# Designing a minibinder against Rhododendron TTL3-like protein

Our target was the inactive TPR repeat-containing thioredoxin TTL3-like isoform X1 from Rhododendron vialii, possibly just one domain of it.

Target sequence: MLLYNVKLVIRARSQGKDLFNSGRFSDACTTYGEGLKYVLSNSVLYCNRAVCWSKLELWDESVEDCNRALKIQPNYTKALLRRAVSNAKLEHWAEAVRDYEILGRKLPGDNEVAESLLRAQVALKRLRLEEFHNANSTGELEEVSSLHRSKAAISSPGGCGGQPRTSKSRRHKNRSIFQQSTFTKVASR

Starting binder: SDISILLFIIMLAREMARSMGSSSASEMREIFEEFVRRFRAANPGLSGEELEASIALMREVYEAAKEDVLDEQELIRRRRSGSSSSSDSSDL

Predicted structure:
């Protein structure tokens, strides 16, 4: 019974890859999700599903799965790349800049990463200037600035429907227990 | 005994995942060989058929994980050399 679940995870991995290579991205997402129900879920299945979400242009879902992959494997470059691109698509420029900075150190020869970092930094600067102008217009120039601001704000209806910031910022306490090689140390004896 | 093999498979998968981007093929093989050796030692009462089936399942997990580790290493190597022509065309 439990061993059959291991085979199901392995099958979901290979079936998801076949579906992805056939362009059936929604089916690949479903297949990877079935594999993630079992104890053997790992950073690769999350990252593969994040790539599928990206192909469907579901950028929020992609970021969420990248976050899950990186929580398991913080050094997973493929997931960092996917998260940076997906956050840039969401115009989450601060998050994208942070990931591209890490990627620039990991991949110093990657011109695409360097160019993407520059684009994200420029976009972040524009966003901050727009926010500064909006805040600076709370006084006497509110009506004139609001005309110019409404032209800029029309391109971003409803602030992307973002979720309220949760007050929960605590670290997950026991996450590292399963990442230690305690069993491996016992096994090496 | 099913619980024993499941624990070994979980720990093997976890150790292979921790090798992402940093372990050579020979180091990964040593990890697998050590897990098999310890599994045999922990389960001396398994029949030859059950033992072989269990090791075969551990090997399936190992081979899938090894493929994933090697893919990550190839991505890093390719990206560091300035090539990106195949970076997102497959199952990145």
């Amino acid at each position: 019974m439990l061993l059959y679940n291991v085979k199901l995870v392995i099958r979901a991995r290979s079936q998801g890859k076949d579906l992805f290579n056939s362009g059936r991205f929604s089916d690949a997402c479903t297949t990877y999700g079935e594999g993630l129900k079992y104890v053997l879920s790992n950073s690769v299945l999350y990252c593969n599903r994040a790539v599928c979400w990206s192909k469907l242009e579901l950028w929020d879902e992609s970021v969420e799965d990248c976050n899950r992959a990186l929580k398991i494997q913080p050094n997973y470059t493929k997931a960092l790349l996917r998260r940076a691109v997906s956050n840039a698509k969401l115009e989450h420029w601060a998050e994208a800049v942070r990931d591209y900075e890490i990627l620039g150190r990991k991949l110093p020869g990657d011109n695409e990463v360097a160019e993407s970092l520059l684009r994200a930094q420029v976009a972040l600067k524009r966003l901050r200037l727009e926010e500064f102008h909006n805040a600076n217009s709370t006084g006497e120039l509110e009506e004139v600035s609001s005309l110019h601001r409404s032209k800029a704000a029309i391109s971003s209806p409803g602030g992307c429907g973002g979720q309220p910031r949760t007050s929960k910022s605590r670290r997950h306490k026991n996450r590292s227990i399963f990442q230690q090689s305690t069993f491996t140390k016992v096994a090496s004896r | 005994s099913d619980i024993s093999i499941l624990l070994f498979i979980i720990m093997l998968a976890r150790e292979m995942a921790r090798s992402m981007g940093s372990s050579s093929a020979s180091e990964m093989r040593e990890i697998f060989e050590e897990f098999v050796r310890r599994f045999r030692a922990a389960n001396p009462g398994l029949s030859g058929e059950e033992l072989e089936a269990s090791i075969a399942l551990m090997r399936e997990v190992y081979e899938a994980a090894k493929e994933d580790v090697l893919d990550e290493q190839e991505l890093i190597r390719r990206r560091r050399s300035g090539s990106s022509s195949s970076s997102d065309s497959s199952d990145l």

All the structures and binding effects here were computed rather than measured.

## The first loop and second helix

Round 1 combined the binder swaps F8W, M20F and R38A, and predicted affinity hardly moved. Met20 had rested against the target's Tyr76, and phenylalanine added a contact with target Gln73, to no evident benefit. Positions 8 and 38 made no lasting contact before or after.

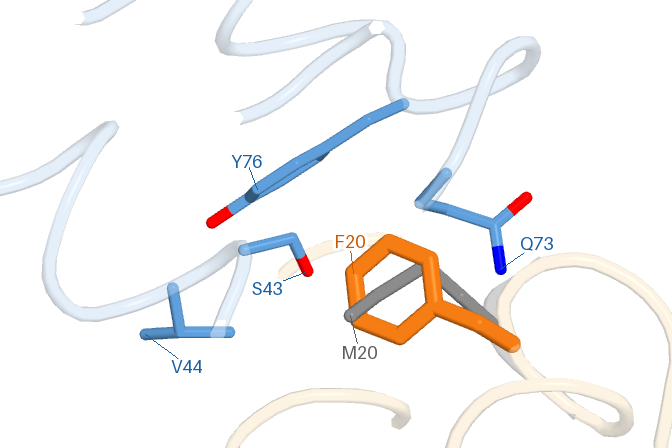
M20F near target Gln73 and Tyr76, with the old side chain gray, the new one orange and target residues blue. Here and below, any dashes link polar atoms that lie close in one sampled model; the description keeps to bonds found in a majority of the models.

Round 2 tried E34R and R38G, which scored level with the starting design. Neither of these second-helix positions engaged the target steadily in either form, which probably explains the indifference.

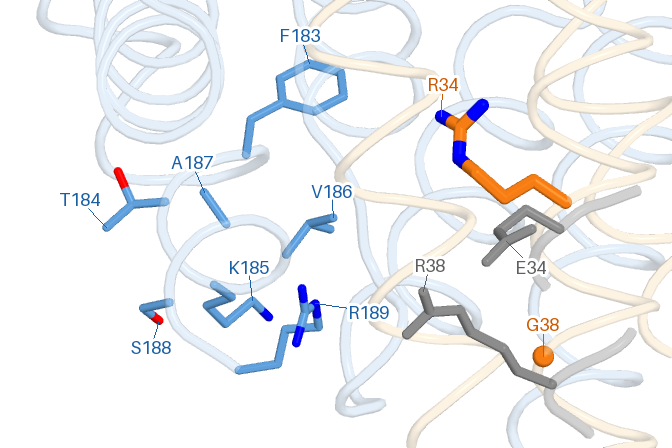
E34R and R38G, with target residues Phe183 through Arg189.

## Helix contacts and the binder's tail

Round 3 brought L6Y and L75F, for a predicted gain. In the first helix, Leu6 had touched target Leu2, and tyrosine reached Val6 as well. In the third, Leu75 had lain against target Lys78 and Leu81, and phenylalanine added Thr77. Broad rings may cover these surfaces more fully, though we could not divide the credit. This became the current lead.

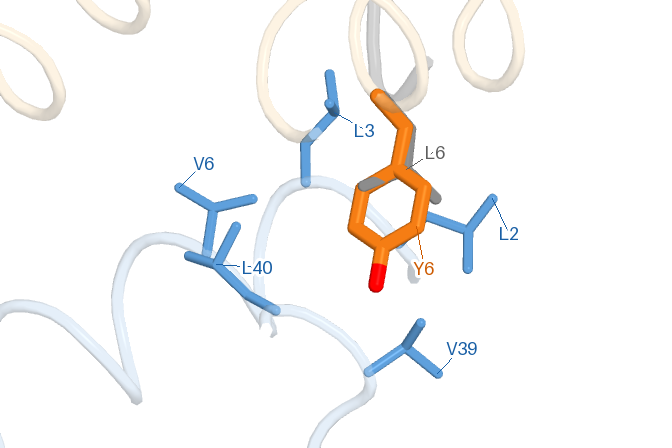
L6Y beside target Leu2, Leu3, Val6, Val39 and Leu40.

In round 4, L57N, S86D and L92I ranked lower than the current lead. Leu57 had nestled among target Leu3, Val6 and Lys7. Asparagine hydrogen-bonded to Lys7 but let go of Val6, plausibly a poor trade on a greasy patch. At the binder's tip, Leu92 had met target Lys17, Phe20, Asn48 and Val51. Isoleucine exchanged Lys17 for Tyr32 and lost a backbone hydrogen bond to target Lys78. Asp86 gained a backbone bond to target Glu112.

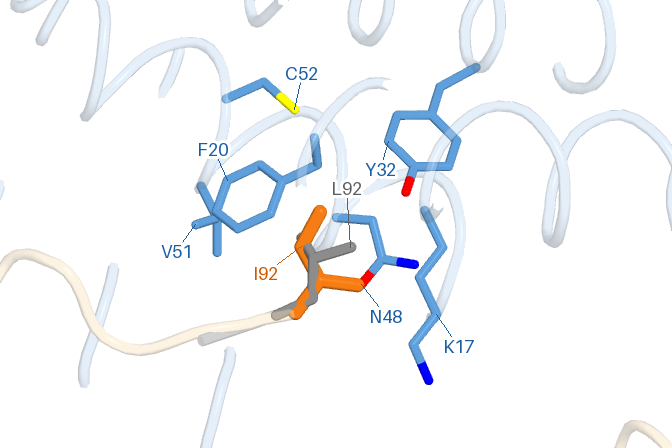
L92I among target Lys17, Phe20, Tyr32, Asn48 and Val51.

Round 5, with A17H, D68T and S90L, gave a predicted loss. Asp68 had formed salt bridges with target Arg13 and Lys17, whereas neutral threonine offered that pair only a hydrogen bond to Arg13. The missing charge was my main suspect. His17 kept alanine's backbone bond to target Gln73, and Leu90 engaged target Ser54 and Lys55 more closely than serine had.

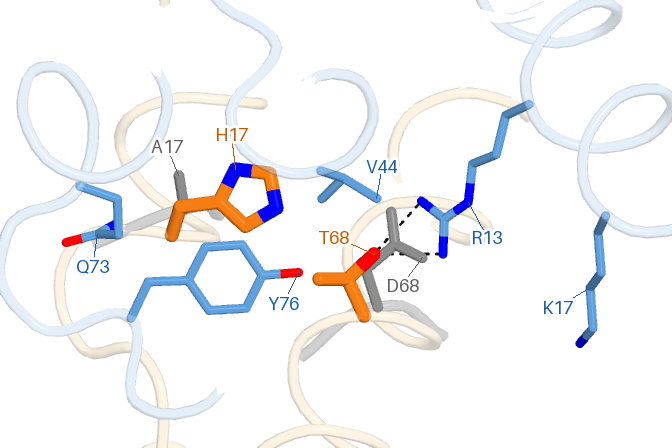
D68T and A17H, with target Arg13, Lys17, Val44, Gln73 and Tyr76.

For round 6, I5N, V61F and F75Q scored far below the current lead. The complex could not be modelled reliably, so the new contacts were unknown. Polar side chains had replaced Ile5, which touched target Leu3, and Phe75, which covered target Thr77, Lys78 and Leu81. Val61 had only grazed target Val6 and Ile10. Lost hydrophobic contact or crowding by the new ring could have been responsible.

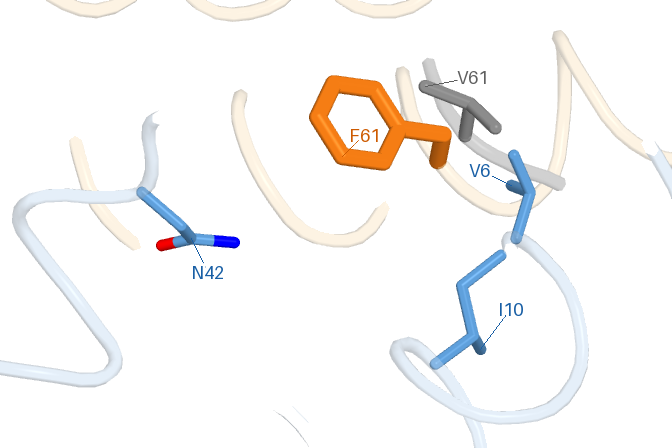
V61F near target Val6, Ile10 and Asn42.

Round 7 introduced S89M, S90E and D91Q, which were expected to enhance affinity. Both serines had only brushed the target. Met89 now lay across target Leu81, Arg82 and Val85, with a backbone bond to Arg82, while Glu90 made a salt bridge and a backbone bond with target Lys55. Gln91 stayed peripheral, like the aspartate before it. Hydrophobic cover and complementary charge may together have outweighed the hydrogen bonds lost at binder Ser87. All three swaps joined the current lead.

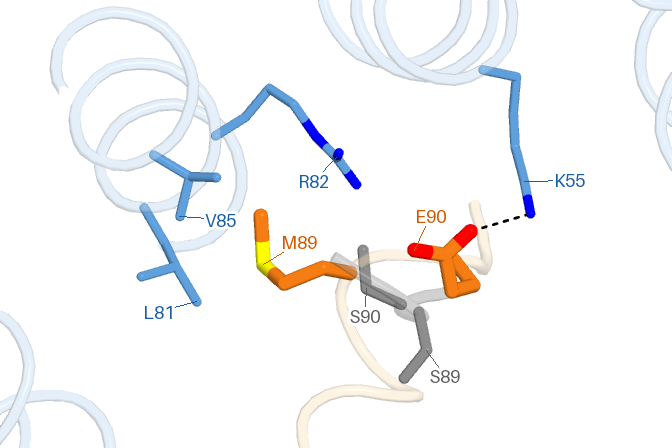
S89M and S90E with target Lys55, Leu81, Arg82 and Val85, the old binder laid onto the new pose.

## Charged positions along the third helix

The swaps in round 8, A13Q and R79M, were expected to reduce affinity. Methionine preserved Arg79's contacts with target Leu107 and Asp110, but could not form its salt bridge to Asp110. That may have cost more than Gln13 recovered by reaching target Leu40 and Asn42, where alanine had only skimmed Leu40.

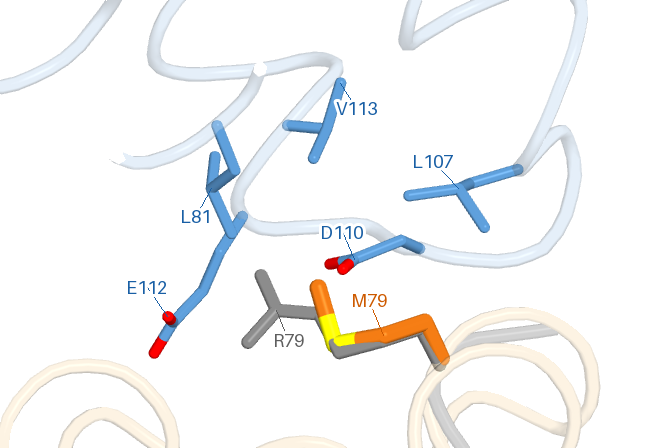
R79M near target Leu81, Leu107, Asp110 and Glu112.

Round 9 paired D68E with E72L, and the predicted loss was large. Glu72 had hydrogen-bonded to target Thr77 and to the backbone of Thr77 and Lys78. Leucine, whose side chain cannot accept hydrogen bonds, retained only the contact with target Tyr76. Glu68 kept its bridge to target Arg13 but missed Lys17, suggesting that length mattered there as well as charge.

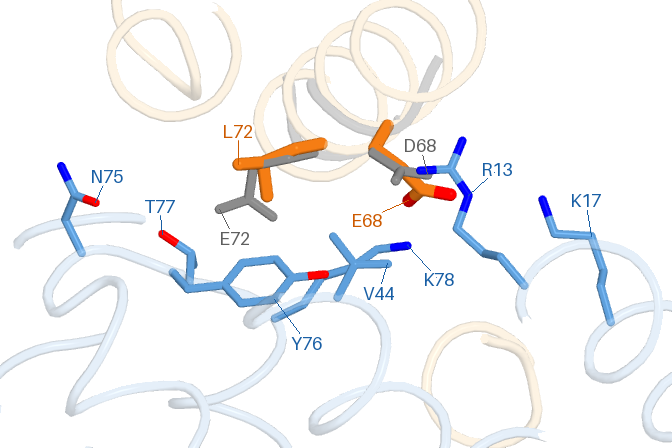
E72L and D68E, with target Arg13, Lys17, Val44, Tyr76, Thr77 and Lys78.

In round 10, E67K, Q91I and L92F ranked much lower. Glu67 had bridged to target Arg13 and Lys17, and lysine instead put a positive charge beside Lys17, presumably repelling it. The tail also rearranged. Ile91 took over much of Leu92's site around target Phe20 and Val51, while Phe92 lay against target Lys78 with a backbone bond to Asn48.

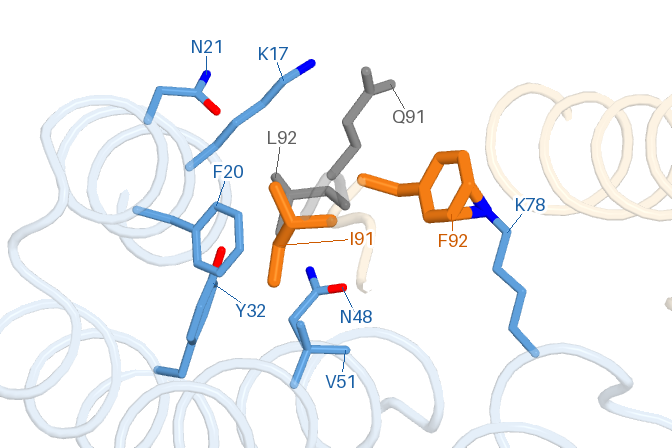
L92F and Q91I with target Phe20, Tyr32, Asn48, Val51 and Lys78, the old binder laid onto the new pose.

Round 11 made I3V, R18K and R80M, with essentially no predicted change. Positions 3 and 18 had been marginal and gained nothing. Arg80 had hydrogen-bonded to the backbone of target Lys106. Methionine gave that up, stayed against target Leu107 and added Pro108, perhaps an even exchange.

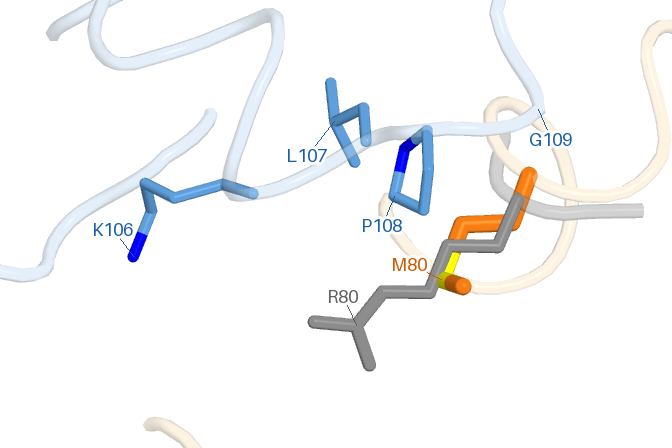
R80M beside target Lys106, Leu107, Pro108 and Gly109.

## The terminal residue and the helices

Round 12 placed aromatic rings through E60F, E72Y and L92F, and scored well below the current lead, a large drop. Phe60 replaced a salt bridge to target Lys7 with nonpolar contact at Lys7 and Ile10. Tyr72 still hydrogen-bonded to target Thr77, but no longer to the Lys78 backbone. Phe92 kept most of leucine's neighbours but lost target Val51. The extra bulk apparently did not repay the lost polar bonds.

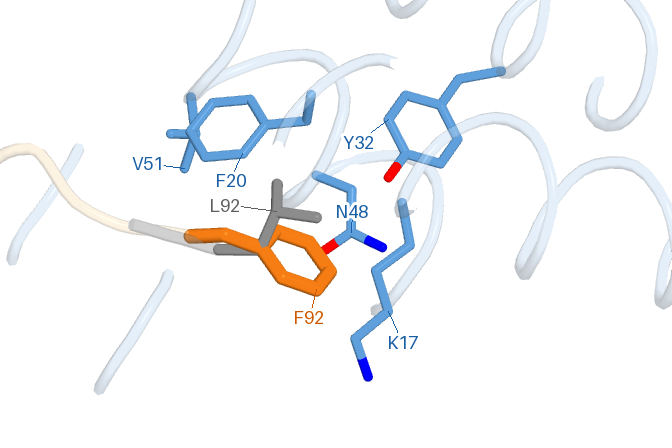
L92F among target Lys17, Phe20, Tyr32, Asn48 and Val51.

With D2E, E67D and L92F, round 13 produced a predicted loss. The shorter Asp67 lost glutamate's bridges to target Arg13 and Lys17, and Phe92 kept only target Val51 from leucine's site. Either could have outweighed Glu2, which retained aspartate's contact with target Leu3 and added hydrogen bonds to the target's N-terminal backbone.

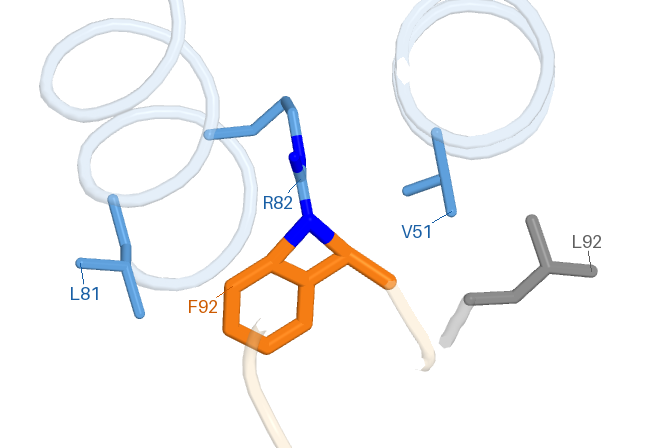
L92F with target Val51, Leu81 and Arg82, the old binder laid onto the new pose.

Round 14 tested Y6F, M20Q and L92N, which ranked lower. Met20 had by then been contacting target Gln73, Asn75 and Tyr76, and glutamine held none of them steadily. Asn92 hydrogen-bonded to target Tyr32 but left Lys17 and Val51. Phe6 stayed on target Val6, trading Leu2 for Leu3 and Leu40. The polar replacements at 20 and 92 seemed the likelier liabilities.

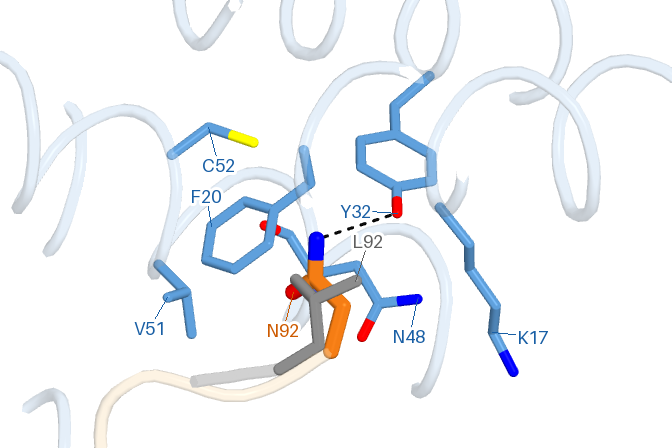
L92N among target Lys17, Phe20, Tyr32, Asn48 and Val51.

Round 15 combined A13Q with E72D and was expected to reduce affinity sharply. Gln13 added a hydrogen bond to the backbone of target Leu40. Asp72 kept glutamate's charge, its contact with target Tyr76 and its bond to the Lys78 backbone, but lost hold of Thr77. Since A13Q had accompanied a milder loss in round 8, the shorter reach at 72 looked the more probable cause.

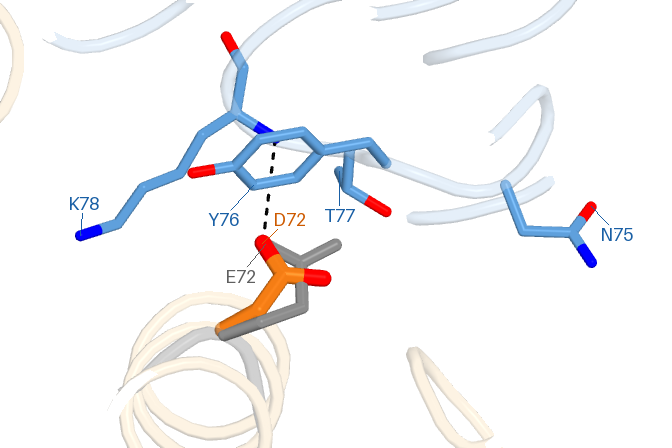
E72D beside target Asn75, Tyr76, Thr77 and Lys78.

## The interface as a whole

The best design came from round 7 and carried L6Y, L75F, S89M, S90E and D91Q. It ranked higher than the starting binder, with a confidently predicted interface.

Final binder: SDISIYLFIIMLAREMARSMGSSSASEMREIFEEFVRRFRAANPGLSGEELEASIALMREVYEAAKEDVLDEQEFIRRRRSGSSSSSDMEQL

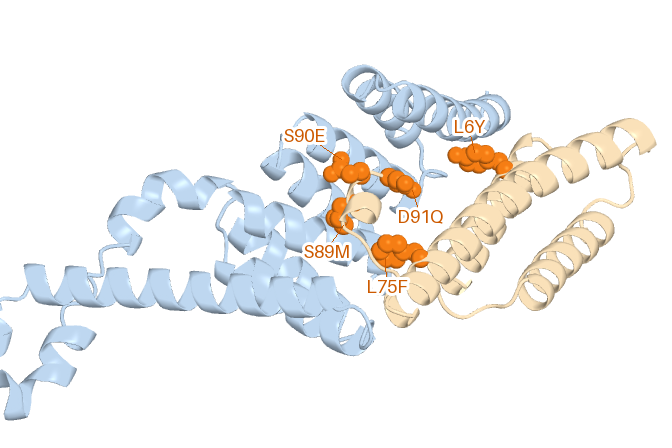
The final complex, with the target pale blue, the binder pale orange and side chains that differ from the start as orange spheres.

So what did this target want? Every round changed several residues, so the preferences at single positions remained inferences.

The predictions favored acids of the appropriate length along the binder's third helix: Glu67 and Asp68 facing target Arg13 and Lys17, Glu60 facing target Lys7, and especially Glu72 reaching target Thr77 and the Lys78 backbone. Every design that replaced Glu72 suffered a large predicted loss. Charge pairing also appeared useful between binder Arg79 and target Asp110, and between binder Glu90 and target Lys55.

Around those polar anchors, they favored hydrophobic cover: binder Ile5, Tyr6 and Leu57 on the target's N-terminal helix, Met20 or phenylalanine by target Tyr76, Phe75 over target Thr77 and Lys78, Met89 against target Leu81 and Val85, and Leu92 beside target Phe20 and Val51. They argued against neutralizing, reversing or resizing the third-helix acids, putting polar side chains on the hydrophobic patches, or replacing the terminal leucine.